Scientist: The target is an HTH LytTR-type domain-containing protein from Bacteroidales: MPRLCINSRDELIIIDLEKVAYLRAQGNYTEVMYIEGQSLLLTLGLSRLETMIRDSMPKDRPGIFARMGRSLIINQRYLTRISVLNQKLTLSDRGKNAYSLSVPKDLLKGYKKAIAQAFASSAK

The starting minibinder is: SPVIDEEMLMLLTGYAFIGYQDDKKAFKEYARQVIERLKKEGYSPEEIEQVKDLFRSLAKEMFGEEEDD

Structure prediction before any mutation:
């Protein structure tokens, strides 16, 4: 199970990456939202966290996290819905927890098409 | 034996689109690296060709061209 260790002056934080639903930039902080509803604020920027996450994940398979513009990284394993009309995507554990996130329409249109192509390819 | 499933294709496709939609050269390099890794990990030539075909389709959608990667 991949874990991210963030060691700062006054704190050591261990994050179980497979339980993270998304990371979102908030000013000088990054919000880490767990799928089960707990959150953390980190004093690291989203781009630095993206690099750390990439380095922490297994290298024998594709990364589960994807950057959605400047302010958002999502865990694609929780993707359950894309609504271009509402400019939203939904991350869910397919149970009690769901998160609706705003994404710019053009990015979301392209992402929807890309995901659809992956499923069309696997049907063969 | 490794097998390419729907989740793996979804992850590869979403990551490629989001990370490289504005940079054709970077997309091609990412695609090349993915193919090289699949060869090293022992995926079949047929599965590797399936992923190559997917990346060609993505490139056409993203950049409006048909190219080999």
């Amino acid at each position: 199970m991949p874990r991210l260790c963030i060691n700062s002056r006054d704190e050591l934080i261990i994050i179980d990456l497979e339980k993270v639903a998304y990371l979102r930039a908030q000013g000088n902080y990054t919000e880490v939202m767990y799928i089960e509803g707990q959150s953390l604020l980190l004093t690291l920027g989203l781009s630095r966290l993206e690099t750390m996450i990439r380095d922490s994940m297994p290298k024998d398979r594709p990364g589960i996290f994807a950057r959605m513009g400047r302010s958002l990284i999502i865990n694609q394993r929780y993707l359950t819905r894309i609504s271009v009309l509402n400019q939203k995507l939904t991350l869910s554990d397919r149970g009690k927890n769901a998160y609706s996130l705003s994404v710019p329409k053009d990015l979301l249109k392209g992402y929807k098409k890309a995901i659809a192509q992956a499923f069309a390819s696997s049907a063969k | 034996s490794p097998v390419i499933d729907e989740e793996m294709l979804m992850l590869l496709t979403g990551y490629a689109f989001i990370g490289y939609q504005d940079d054709k050269k970077a997309f091609k390099e990412y695609a090349r690296q993915v193919i090289e890794r699949l060869k090293k990990e022992g995926y079949s030539p047929e599965e590797i060709e399936q992923v190559k075909d997917l990346f060609r389709s993505l490139a056409k959608e993203m950049f409006g061209e048909e190219e080999d990667d």

How does it sit?

Colleague: Binder helix 1 lays Met10, Leu11, Phe17 and Ile18 across a largely nonpolar target surface that includes Ile64, Tyr111 and Ile115. Helix 2 meets target Asp60, and helix 3 lies against target Ala114 and Ala118. Binder Glu7 and Glu61 form salt bridges with target Arg77 and Lys113, respectively. All structures and binding outcomes here are computed, not measured.

Scientist: Is there any binding benefit from E41D?

Colleague: No benefit and no harm are predicted. Binder Glu41, in helix 2, rests against target Asp60. Aspartate keeps the charge with less reach, but its placement is uncertain. The starting design remains the current lead.

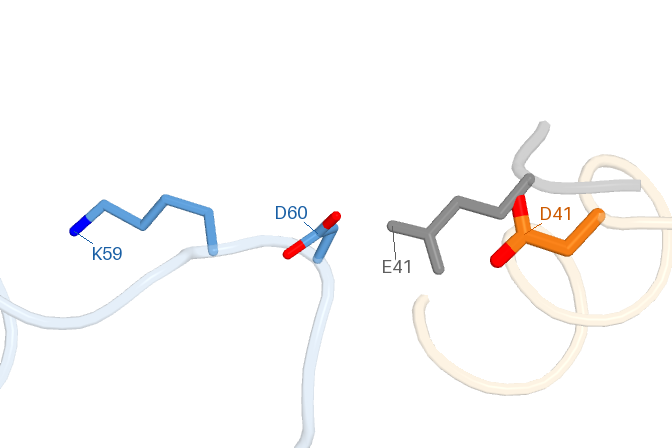
E41D is shown near target Lys59 and Asp60, with the old side chain gray, the new one orange and target residues blue. Here and below, any dashes link polar atoms that lie close in one sampled model; the text goes by what most predictions agree on, which may be fewer bonds.

Scientist: Tell me if M8Q compromises binding.

Colleague: No, predicted binding is intact, though no better, so Met8 stays. This helix 1 residue touches target Pro62. The polar glutamine has no reliable placement, but the tie suggests methionine is dispensable.

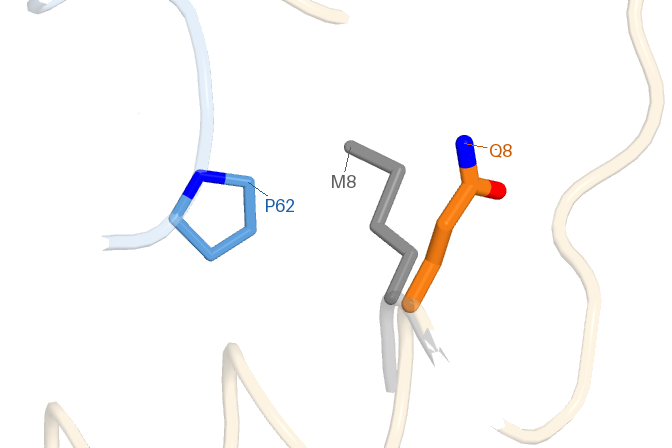
M8Q is shown beside target Pro62.

Scientist: What would you anticipate from E61L?

Colleague: Essentially no change in predicted binding, so it isn't kept. Helix 3 trades its salt bridge for leucine contacts with target Lys113 and Ala114, while other contacts drop away, including binder Leu11's backbone hydrogen bond to target Gln76. Nonpolar contact may offset the losses.

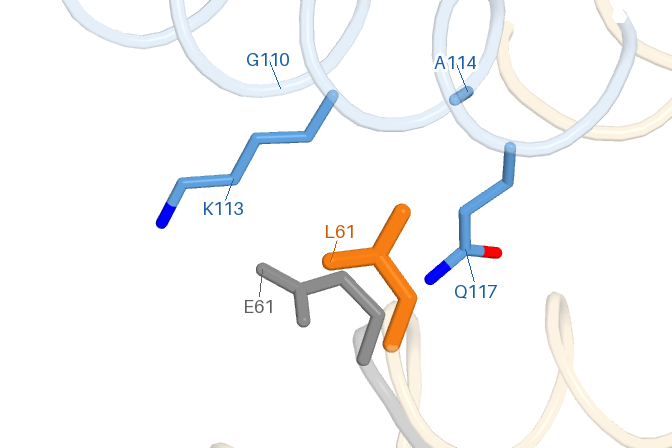
E61L is shown with target Lys113 and Ala114.

Scientist: True or false: E7P would outperform the current lead.

Colleague: False, it is predicted to underperform and is dropped. No dependable pose emerges, but proline cannot replace binder Glu7's salt bridge to target Arg77, and it may also disturb helix 1.

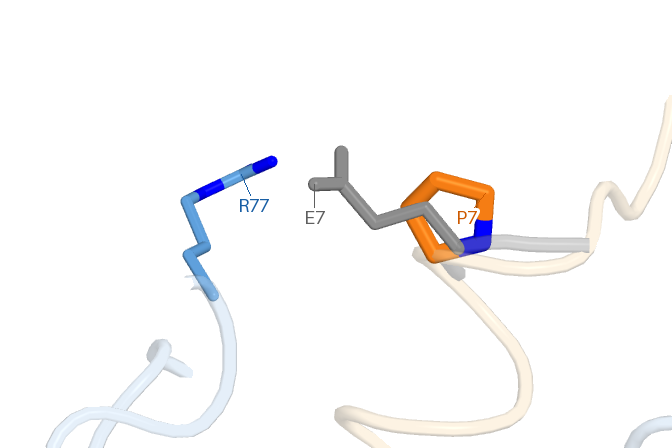
E7P is shown beside target Arg77.

Scientist: Compare E61R with the current lead: which binds more tightly?

Colleague: The current lead does, by prediction, and it stays. The new geometry is uncertain, but arginine could repel target Lys113, which glutamate attracts. That would fit the tolerance for neutral leucine here.

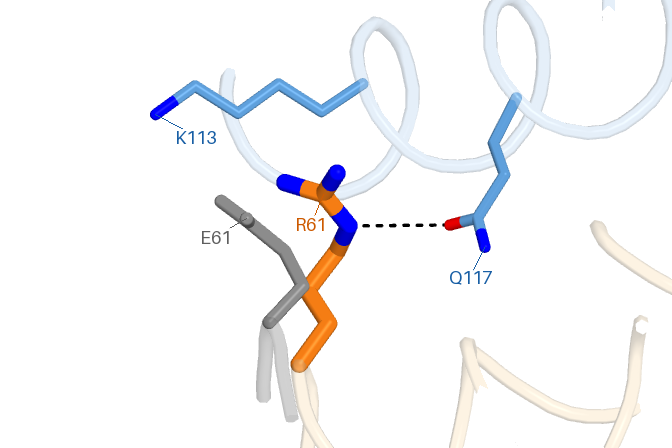
E61R is shown with target Lys113 and Gln117.

Scientist: Is the design with E7P, I18V and R37K an upgrade or a downgrade?

Colleague: A predicted downgrade, so it is set aside. Beforehand, binder Ile18 nestles among target Ala66, Arg67, Met68, Leu107 and Tyr111, and binder Arg37 meets target Asp60. The new contacts are unresolved. E7P is unfavorable alone, so this says little about the other two.

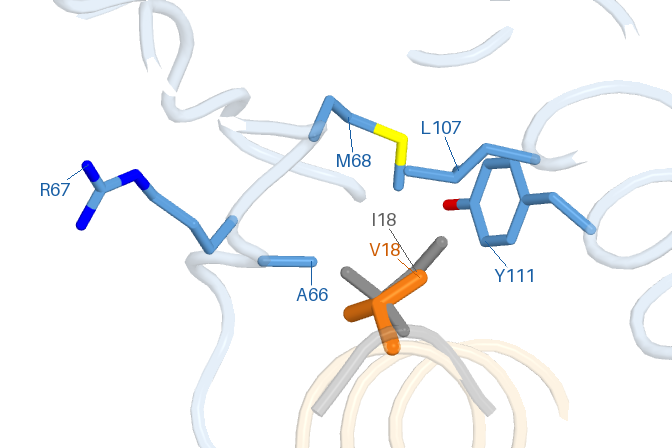
I18V is shown among target Ala66, Arg67, Met68, Leu107 and Tyr111.

Scientist: Any benefit from E6N, E7R and Y15F together?

Colleague: None; the set is a predicted liability and is dropped. In the current lead, binder Glu6 touches target Phe119 and Ser122, while binder Tyr15 grazes target Arg54, Phe65 and Gln76. This design can't be placed reliably. Arginine facing target Arg77 could be repelled, but no replacement is isolated.

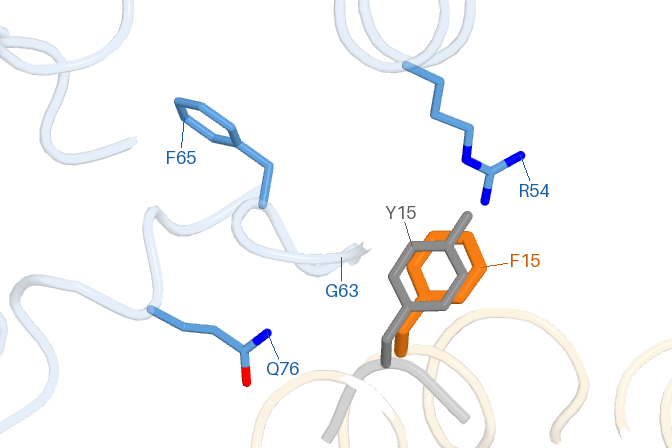
Y15F is shown with target Arg54, Phe65 and Gln76.

Scientist: Tell me if combining M8Q, F17Y and G19T compromises binding.

Colleague: It doesn't; it greatly strengthens predicted binding, and this becomes the current lead. All three lie in helix 1. Gln8 only brushes target Pro62, Tyr17 keeps phenylalanine's contacts with target Gly110, Tyr111 and Ala114, and position 19 still has no lasting target contact. Binder Leu11 gains target Arg77, while binder Glu6 and Met10 lose target Ser122 and Gln76, respectively. These contacts don't explain the gain. Adding a hydroxyl or replacing a flexible glycine might help, but neither can be credited separately.

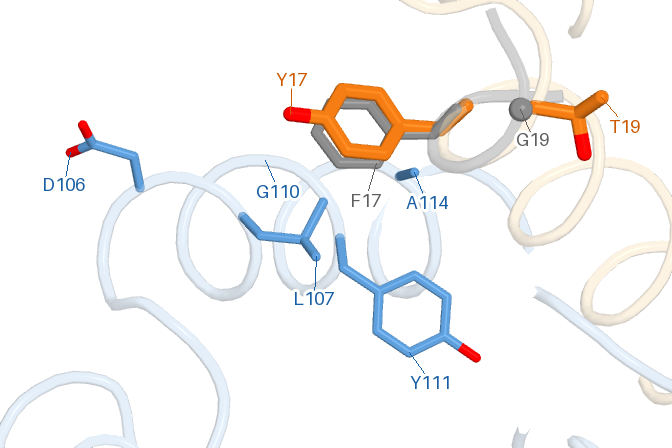
F17Y and G19T are shown with target Gly110, Tyr111 and Ala114.

Scientist: What outcome would you expect from T13A?

Colleague: A predicted improvement, and it is carried forward. In helix 1, Thr13 touches target Ala114 and Ala118, whereas alanine reaches only Ala114. Binder Leu11 and Leu54 also lose target Arg77 and Ala118, respectively. With no added contact, the gain may reflect alanine's preference for helices or an easier fit in a tight space.

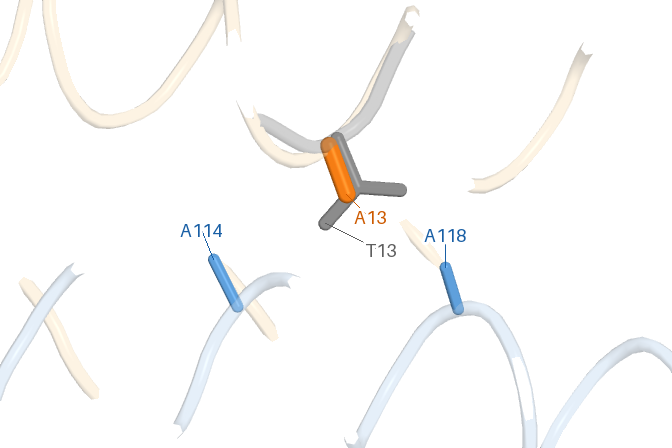
T13A is shown opposite target Ala114 and Ala118.

Scientist: True or false: adding E61L now would beat the current lead.

Colleague: False, the two are predicted to tie, so Glu61 stays. Leucine again swaps the salt bridge for contact with target Lys113 and Ala114. Binder Ala13 loses target Ala114, and binder Leu58 loses a backbone hydrogen bond to target Gln117. Again, the salt bridge seems replaceable.

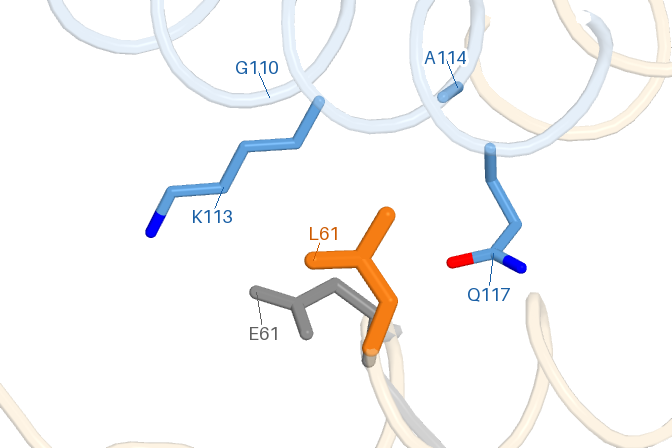
E61L is shown near target Gly110, Lys113, Ala114 and Gln117.

Scientist: Which binds more tightly, the current lead or a design adding only I18V?

Colleague: The I18V design, by prediction, and it becomes the current lead. Valine, one carbon smaller, gives up target Arg67 but keeps Ala66, Met68, Leu107 and Tyr111. It may fit this nonpolar patch more comfortably. Its earlier companions may have masked the benefit, though the surrounding sequence also differs now.

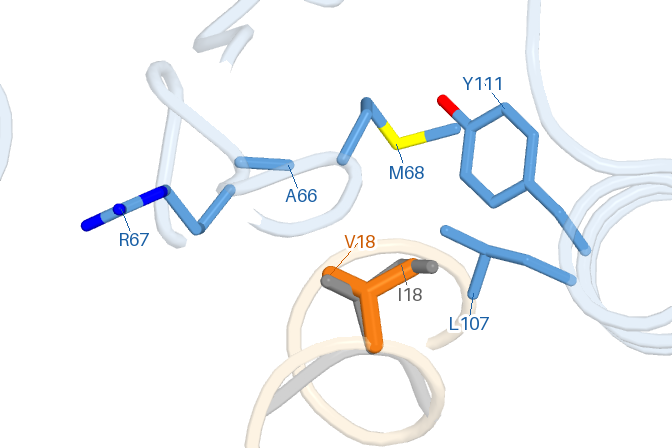
I18V is shown against target Ala66, Arg67, Met68, Leu107 and Tyr111.

Scientist: Upgrade or downgrade: L11N, T19M and Y30K together?

Colleague: A large predicted downgrade, and none is kept. Binder Leu11 normally lies against target Pro62, Ile64 and Gln76. Binder Thr19 has no steady partner, and Tyr30 in helix 2 skims the target loop around Pro62. No trustworthy pose results. Polar asparagine may suit leucine's site poorly, but the other replacements could also disturb the binder's fold.

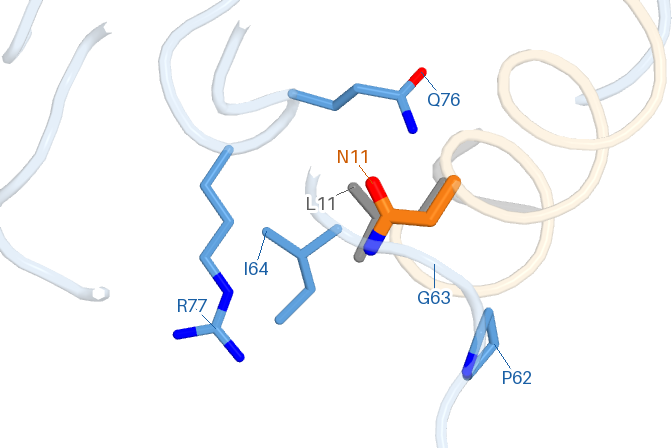
L11N is shown with target Pro62, Ile64 and Gln76.

Scientist: Does L11F bring any benefit?

Colleague: Neither benefit nor harm is predicted, so Leu11 stays. Phenylalanine keeps target Ile64 and Gln76, including the backbone hydrogen bond, and exchanges Pro62 for Arg77. Binder Tyr15 loses the hydrogen bond it makes to target Arg54 in the current lead. The site seems to accept either large nonpolar side chain.

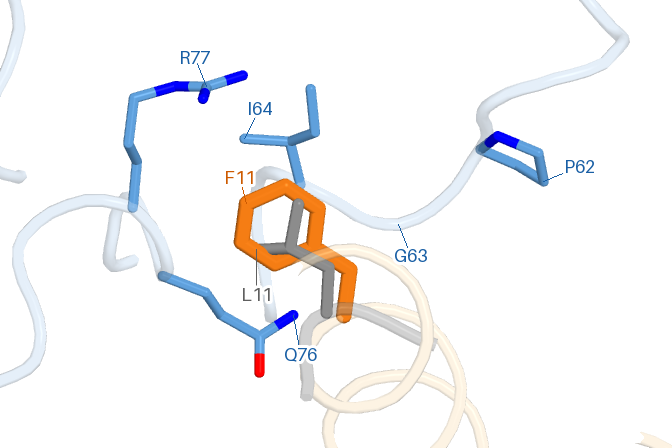
L11F is shown with target Pro62, Ile64, Gln76 and Arg77.

Scientist: Tell me if R32K weakens binding.

Colleague: No, predicted binding holds level, and the current lead stands. Both side chains are positive, and neither makes sustained target contact from this helix 2 position.

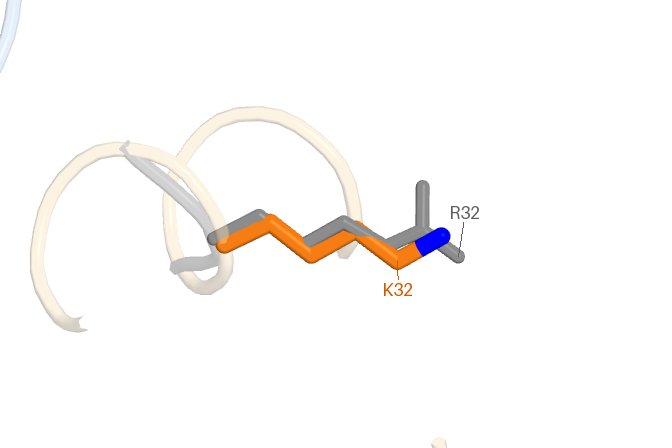
R32K is shown with no target residue close enough to draw.

Scientist: What would you anticipate from Q8R, L9M and Y15L?

Colleague: A predicted decline, so they aren't kept. In helix 1, Arg8 settles against target Pro62, and Met9 keeps target Ser121 but loses Ser122. Leu15 cannot make tyrosine's hydrogen bond to target Arg54 and only grazes Gly63. Binder Tyr17 and Ser57 gain target Leu107 and Gln117, respectively, but binder Leu11 loses its backbone hydrogen bond, and binder Glu41 nears the like-charged target Asp60. Lost bonds and repulsion may outweigh the gains, though no single replacement can be blamed.

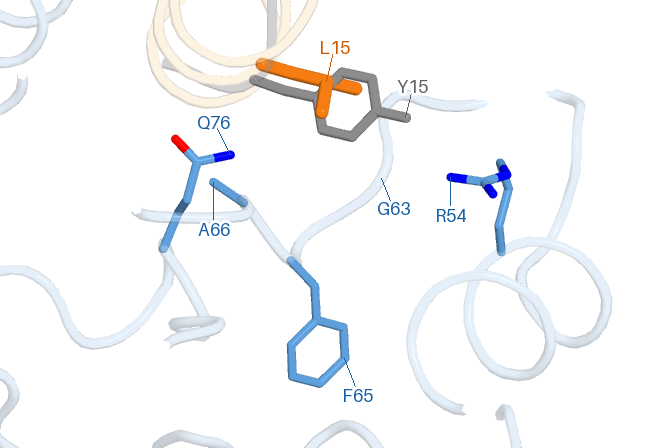
Y15L is shown with target Arg54, Gly63, Phe65 and Gln76.

Scientist: True or false: Q33N would outperform the current lead.

Colleague: False, a tie is predicted, so Gln33 stays. From helix 2 it brushes target Lys59 and Asp60, while the shorter asparagine makes no steady contact. That light touch appears to contribute little.

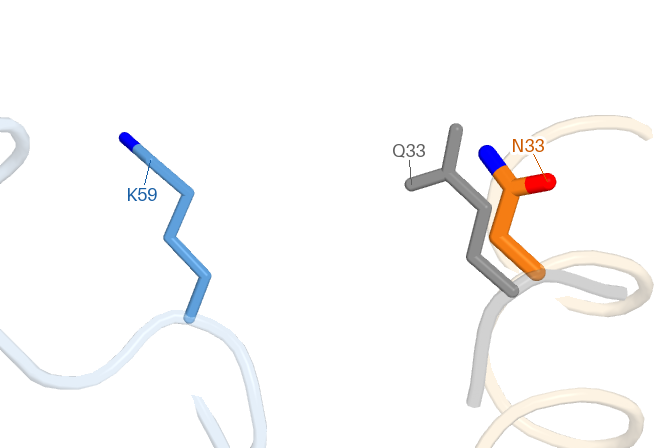
Q33N is shown near target Lys59.

Scientist: Which design is best overall?

Colleague: The one carrying M8Q, T13A, F17Y, I18V and G19T, with a confidently modelled interface and far better predicted binding than the start: SPVIDEEQLMLLAGYAYVTYQDDKKAFKEYARQVIERLKKEGYSPEEIEQVKDLFRSLAKEMFGEEEDD

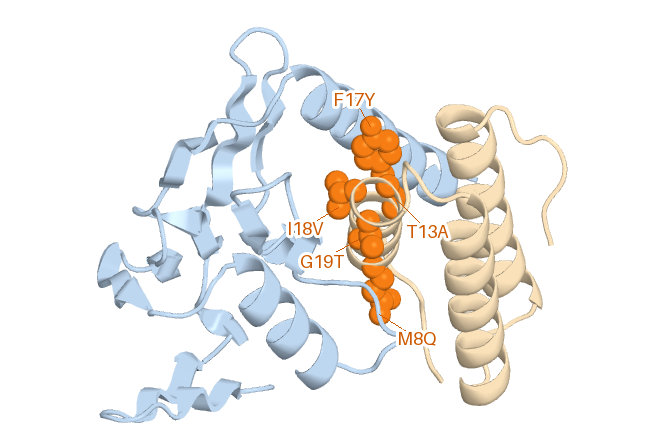
The final complex is shown with the target pale blue, the binder pale orange and side chains that differ from the start as orange spheres.

Scientist: So what does this target want from a binder?

Colleague: The predictions favor a mostly nonpolar helix 1 face with carefully sized side chains. On the binder, that means leucine or phenylalanine at 11 against target Ile64, small alanine at 13 opposite target Ala114, an aromatic ring at 17 beside target Tyr111, and compact valine at 18 near target Met68 and Leu107. Tyr17 and Thr19 are supported only as a set with Gln8. Binder Met10, Leu54 and Leu58 add nonpolar contact, though none is varied.

Around that face, the favored design pairs binder Tyr15 with target Arg54, binder Arg37 with target Asp60, and binder Glu7 with target Arg77, while binder position 61 accepts glutamate or leucine. The predictions argue against proline at 7 and arginine at 61. Less certainly, since the evidence comes from combined replacements, they favor avoiding a positive charge at 7, a small polar residue at 11 and the loss of tyrosine at 15.